# A minibinder against an SCP domain-containing protein from Bdelloidea

Target sequence: MAYAFTAEQKKYQEDSLKHHNTLRARHCAAALQLDDILNKIAQDYANLLASKILFQHSNNGFGENLYMMSSSVPINNFAVTAAIQSWYDEIKDYDYNQPQFSMETGHFTQVVWKNSQKLGVGVGFSADKRRAYVVANYNPAGNSMGEYSQ

Starting binder, 70 residues: MSRLFESEDIGRYRLELRESRYGEDSPEGLFLVAYNEDGEEVAQMLAFSRSSFRYHARKFAKLVEEIEKQ

Folding the sequences together gives this model.
């Protein structure tokens, strides 16, 4: 336990884990476990994205799902599960009879990727609280060719 | 204004799926944008596909409504 997370950050991590594992159970994928190294990586990157108002993948070698929203009023009481559900809802476009990577469903397949074991989650806010960024990192990474039907 | 792909009125909001190139770094550049009854933009989020627009727009409209109640 060398990493210090705020109570709010821990809540985002735990809520995200519970939601992933609820969705993964529907697909017979084993439950993920939080990993504080991945939590630190994801939280630092979410903070970076929010501070620079950027949206791009980190390319850190782990699986990665990103989410951003903005609002004309400050975002209080952010429900991080909205990001996970948005990623998962790509299931409506996934064709299990032709499993392959698609930009339209790559977020969904990472959420339920059977071989992923560890999860880290970070949520960053812009200074005015009008932008929220969610970073989820997965180890092992998902979306390997030839494994989508699994 | 960015390119408009889809739109729907949901409750008191107009939901639009748009491509934006200004000030936004996104792999696909697709956004769900919510406008209020006065035509003012009140929120946006990244969208990940053009498919199932109505479904995603309805879920986003509910999120926007909850944010505005705060």
């Amino acid at each position: 336990m060398a990493y210090a997370f705020t109570a709010e950050q821990k809540k985002y991590q735990e809520d995200s884990l519970k939601h992933h594992n609820t969705l993964r159970a529907r697909h017979c994928a084993a439950a993920l476990q939080l990993d504080d190294i991945l939590n630190k990586i994801a939280q630092d990157y979410a903070n970076l994205l929010a501070s620079k108002i950027l949206f791009q993948h980190s390319n850190n070698g782990f699986g990665e799902n990103l989410y951003m929203m903005s609002s004309s009023v400050p975002i209080n009481n952010f429900a991080v599960t909205a990001a996970i559900q948005s990623w998962y809802d790509e299931i409506k476009d996934y064709d299990y009879n032709q499993p392959q990577f698609s930009m339209e469903t790559g977020h969904f397949t990472q959420v339920v990727w059977k071989n992923s074991q560890k999860l880290g989650v970070g949520v960053g806010f812009s200074a005015d609280k009008r932008r929220a960024y969610v970073v989820a990192n997965y180890n092992p990474a998902g979306n390997s060719m030839g494994e989508y039907s699994q | 204004m960015s390119r408009l792909f889809e739109s729907e009125d949901i409750g008191r909001y107009r939901l639009e799926l748009r491509e934006s190139r200004y000030g936004e770094d996104s792999p696909e550049g697709l956004f769900l944008v919510a406008y209020n009854e006065d035509g003012e933009e009140v929120a946006q989020m990244l969208a990940f596909s053009r498919s199932s627009f109505r479904y995603h727009a309805r879920k986003f409209a509910k999120l926007v409504e909850e944010i505005e109640k705060q």

In the starting model, the binder's fourth strand paired with target Met68, Ser70 and Ser72. The following loop lay against target Glu90, Asp93 and His107, and the binder's helix ran past target Asp89 and Met69. All structures and binding outcomes here were computed, not measured.

## Loops, strand and helix

The D25Q+F60L changes were predicted to compromise affinity for the target. Binder Asp25 had made no steady contact from its loop, and Phe60, on the helix, had only grazed target Met69. The variant could not be placed reliably, and neither change could be blamed individually.

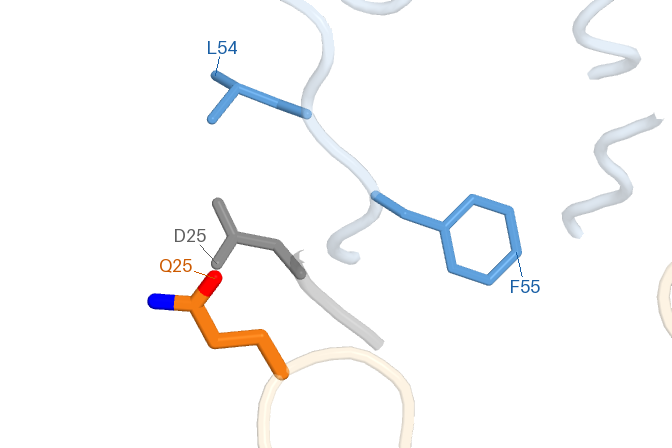
D25Q near target Leu54 and Phe55, with the old side chain gray, the new one orange and target residues blue. Here and below, any dashes link polar atoms that lie close in one sampled model; the text counts only contacts that most of the models share.

With F48D+H56K, predicted affinity stayed near that of the parent sequence, the best design so far. Binder Phe48 had packed against target Trp87, Glu90 and His107, whereas Asp48 put a negative charge close to Glu90. Lys56 lost the histidine's contact with target Asp89, while binder Phe60 settled onto Met69. The changes were not kept.

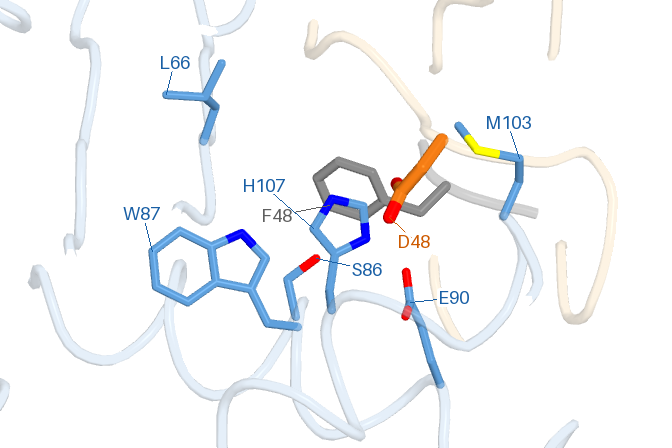
F48D among target Trp87, Glu90 and His107.

Following S52A, modelled affinity was roughly maintained. Alanine gave up the loop serine's hydrogen bond to target Asp93 but still rested against Lys92, so the hydroxyl seemed dispensable in this pose. The parent sequence stayed unchanged.

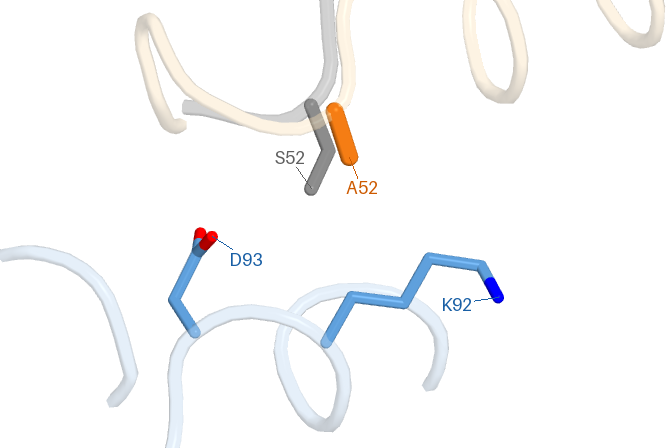
S52A beside target Lys92 and Asp93.

The sequence containing E24Q+A43P was predicted to bind more loosely, and no dependable pose emerged. Binder Glu24 had lacked a steady contact, while Ala43 had brushed target Ser70 and Ser71 from within the pairing strand. Proline lacks a backbone NH and could have distorted that strand, although its effect was not isolated.

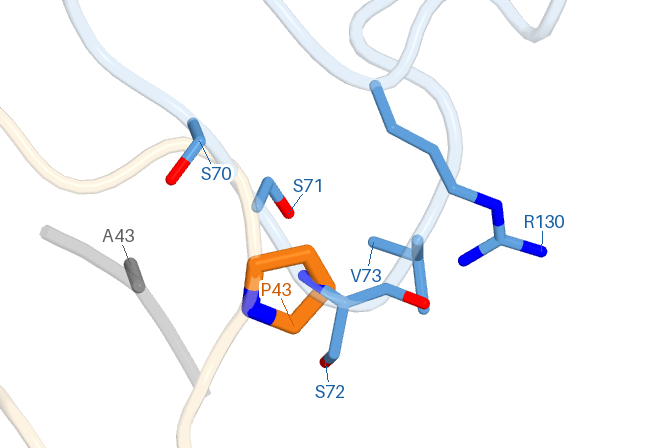
A43P near target Ser70, Ser71 and Ser72, with the variant laid onto the earlier design's pose.

With F60L alone, the binder was expected to bind worse, and its placement became uncertain. This change could therefore account for the result of D25Q+F60L. Phe60's faint contact with target Met69 explained little; the ring may have helped hold the binder's helix against its own sheet.

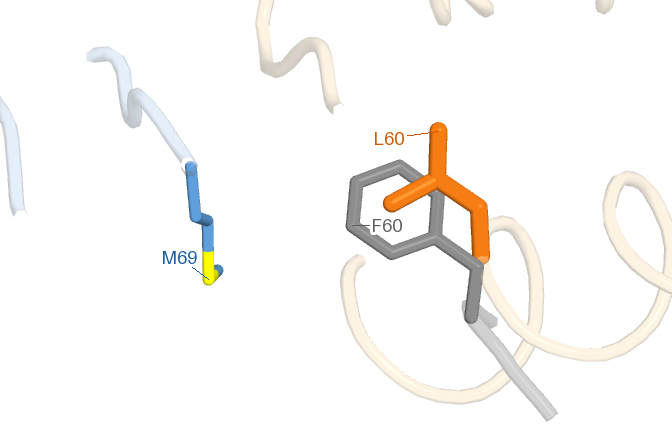
F60L beside target Met69.

The K59L+Q70L changes decreased predicted affinity and left no clear binding mode. Binder Lys59 had formed a salt bridge with target Asp89, and the terminal Gln70 had hydrogen-bonded to the backbone of target Asn76. Leucine side chains can do neither, so either loss could have mattered.

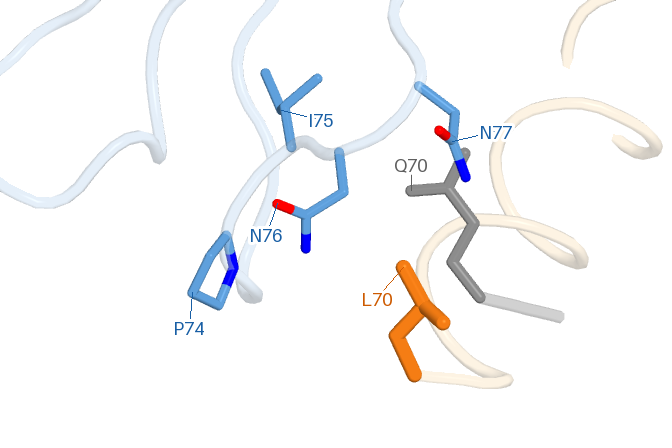
Q70L near target Pro74, Ile75, Asn76 and Asn77.

The F48R+L63P changes largely spared predicted affinity and were not carried forward. Binder Arg48 left Trp87 and Glu90 to lie along target Met103, Glu104 and His107, hydrogen-bonding to His107 and the Met103 backbone. In the helix, Pro63 kept little of the leucine's packing on target Met69. Binder Phe60 gained contact with Met69 as Met45 lost it, and such gains and losses may have cancelled.

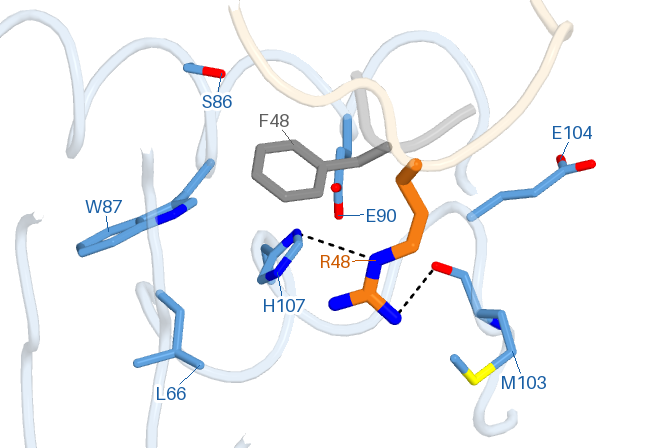
F48R among target Glu90, Met103, Glu104 and His107.

## The loops at binder positions 25 and 52

With D25T, predicted affinity remained at about the parent's level. Threonine just reached target Leu54 and Gln56, where aspartate had held no steady contact, but a hydrogen bond from the binder Val42 backbone to target Ser72 disappeared. The change was not kept.

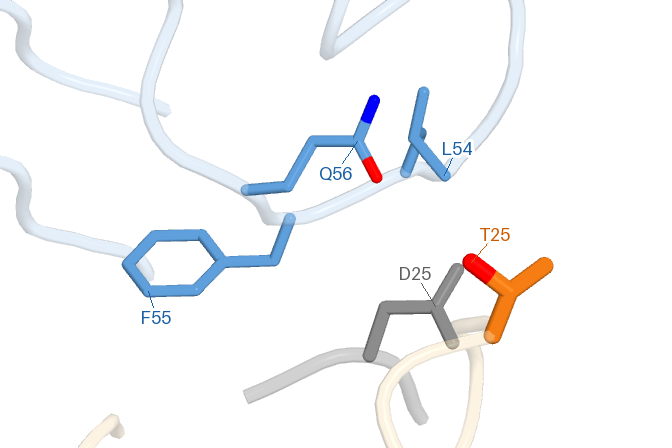
D25T near target Leu54, Phe55 and Gln56.

Following S52E, modelled affinity decreased and the complex lost its well-defined pose. Binder Ser52 had hydrogen-bonded to target Asp93. Since alanine had been tolerated, the likelier problem was glutamate's added bulk or its negative charge beside that aspartate.

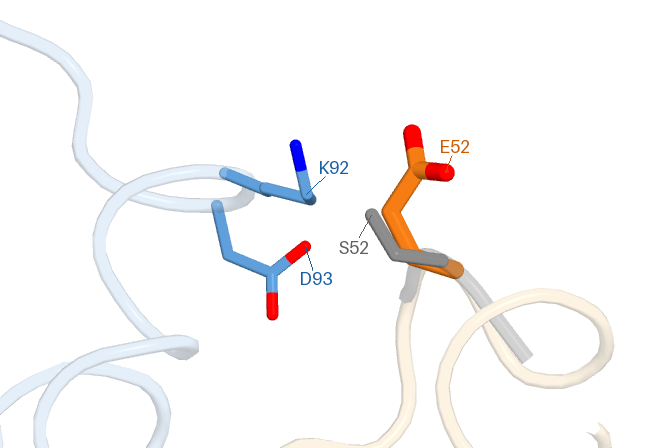
S52E beside target Lys92 and Asp93.

The sequence containing D25V was predicted to bind about as tightly as the parent, which stayed in place. Neither aspartate nor valine contacted the target steadily, so the hydrophobic side chain apparently found nothing to pack against.

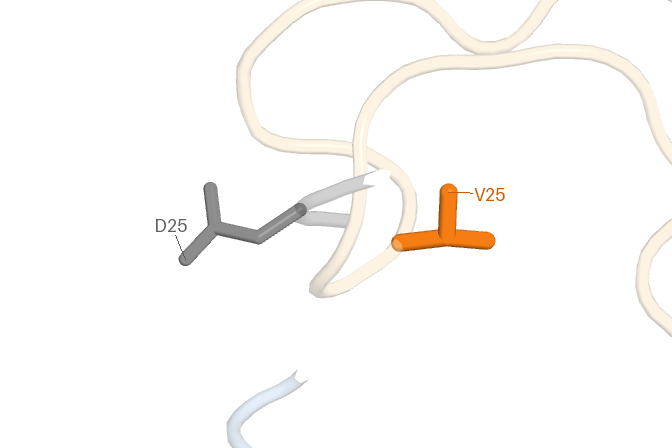
D25V, with the old binder laid onto the new pose and no target residue close enough to be drawn.

With D25E, the binder was again expected to bind much the same, and the change was dropped. The longer acid also found no lasting partner. Together, these variants suggested that the target cared little about the side chain at binder position 25.

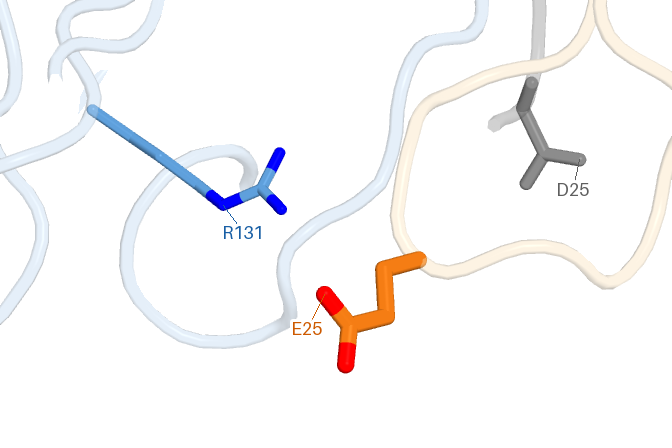
D25E near target Arg131, with the old binder laid onto the new pose.

## The helix facing target Asp89

The K59Y change decreased predicted affinity, leaving the binder without a reliable position. It removed the charge that had paired with target Asp89 and introduced a large, rigid ring that may have fitted poorly between the helices.

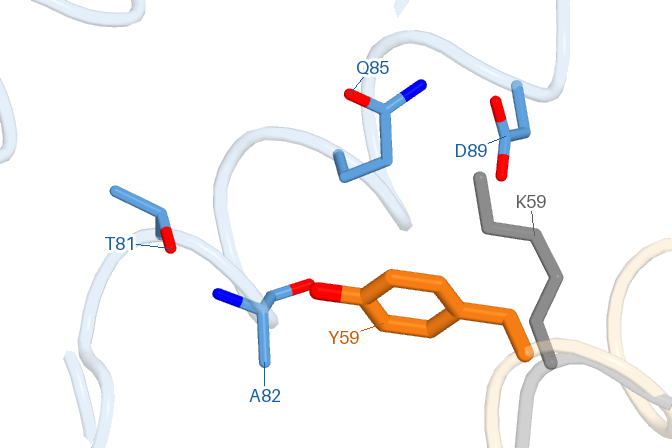
K59Y near target Thr81, Ala82, Gln85 and Asp89.

The H56K change alone boosted predicted affinity, and this variant became the parent sequence. Binder His56 had packed against target Asp89, whereas lysine made no steady contact, so direct contacts did not explain the gain. Added positive charge near an acidic surface may have helped. In hindsight, F48D had probably offset this benefit in the earlier pairing.

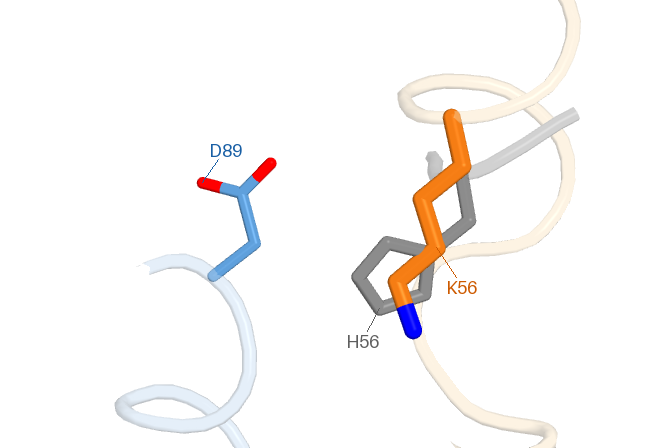
H56K beside target Asp89.

With K59T added, predicted affinity improved greatly, and the change was carried forward. Threonine replaced the salt bridge to target Asp89 with a hydrogen bond and packed against Ala82 and Gln85. Binder Phe48 traded target Trp87 for Phe55 and Leu66, while binder Gln70 lost its hold on Asn76.

A short polar side chain may have let the helices sit closer while still satisfying Asp89. Neither leucine nor tyrosine offered that combination, although both had been tried without Lys56, and leucine only alongside Q70L.

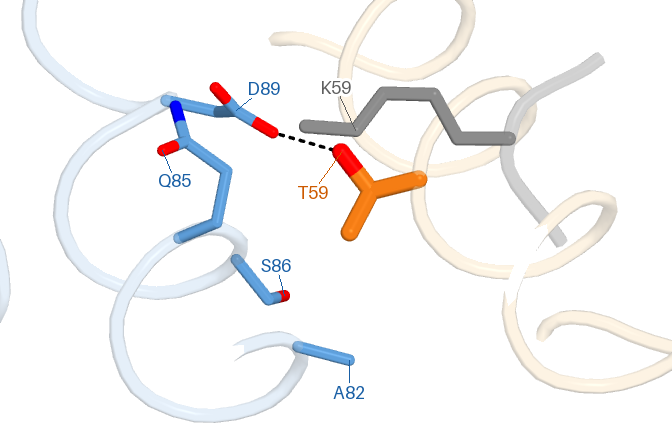
K59T among target Ala82, Gln85, Ser86 and Asp89.

## The loop facing target His107 and Asp93

Following M1R+F48E, modelled affinity increased again, and both changes entered the parent sequence. Binder position 1 made no steady contact as either methionine or arginine. Glu48 gave up the phenylalanine's contact with target Leu66, kept those with Phe55 and His107, and added a hydrogen bond to His107. Binder Lys56 now also reached target Glu90.

The contacts pointed to Glu48, but it was never tested alone. Its extra length, or the altered surroundings after K59T, may explain why it found a polar partner where Asp48 had met a like charge.

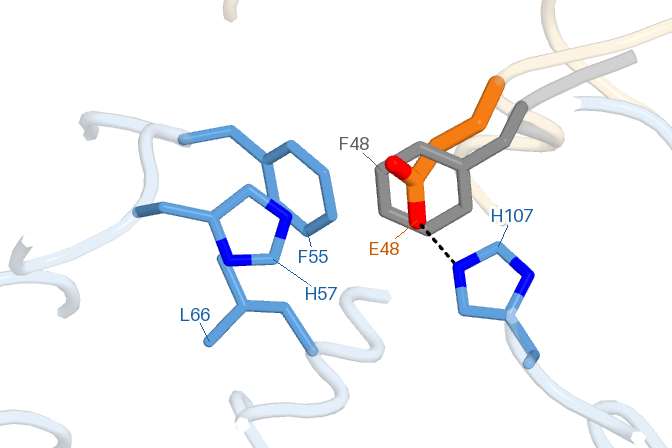
F48E among target Phe55, His57, Leu66 and His107.

Made on this newer parent, the sequence containing S52A was predicted to bind more loosely, and serine was retained. Binder Ser52 had by now been hydrogen-bonding to target Asp93 through both side chain and backbone, and to the backbone of Asp89. Alanine held no steady contact. Binder Glu48 also lost its packing on His107, and Ser51 its packing on Glu104, despite new target contacts from Tyr55 and Lys56. A once dispensable hydroxyl had apparently become an anchor for the loop.

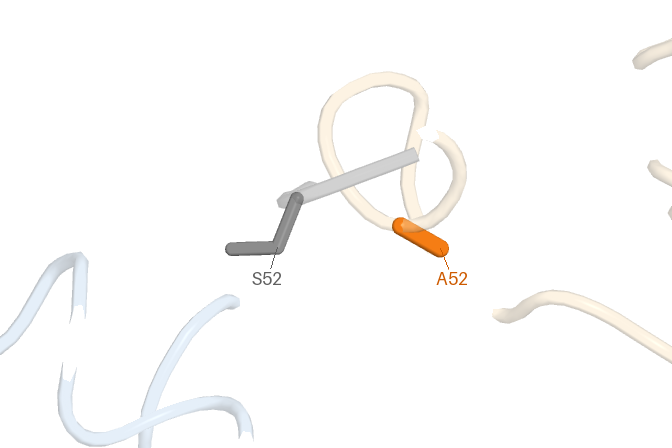
S52A, with the old binder laid onto the new pose and no target residue close enough to be drawn.

## The interface as a whole

The best design carried M1R+F48E+H56K+K59T. Its predicted binding was far better than that of the starting binder, and its interface was modelled with confidence.

Final sequence: RSRLFESEDIGRYRLELRESRYGEDSPEGLFLVAYNEDGEEVAQMLAESRSSFRYKARTFAKLVEEIEKQ

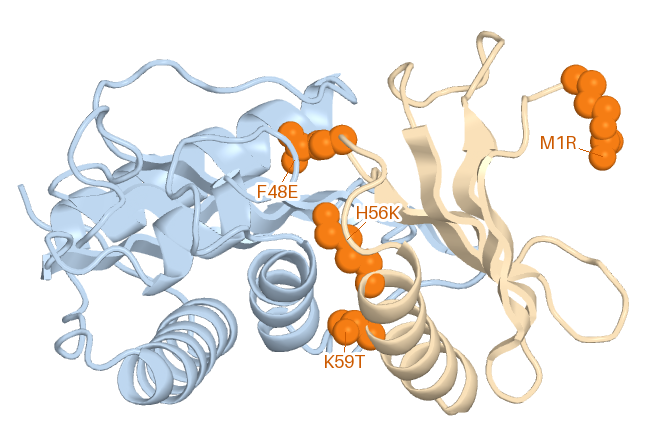
The final complex, with the target pale blue, the binder pale orange and side chains that differ from the start as orange spheres.

The predictions favored an intact edge strand, with binder Val42, Gln44 and Leu46 pairing through their backbones with target Ser72, Ser70 and Met68. Hydrophobic side chains at binder positions 45, 60, 63 and 67 covered target Met69, and position 60 preferred phenylalanine to leucine. Binder Pro27 and Leu46 packed on target Phe55.

Along the target's acidic helix, the models favored a short hydrogen-bonding residue at binder position 59, with threonine fitting against Ala82, Gln85 and Asp89. They also favored lysine at 56, which ended in a salt bridge with Glu90, and serine at 52 beside Asp93. More tentatively, position 48 suited glutamate, which could both pack on and hydrogen-bond to His107. Position 25 tolerated varied side chains and finally bonded to target Arg131 through its backbone.

The predictions argued against tyrosine at binder position 59, glutamate at 52 and, in the final setting, alanine at 52. With less certainty, they also discouraged aspartate at 48 next to target Glu90 and proline in the pairing strand.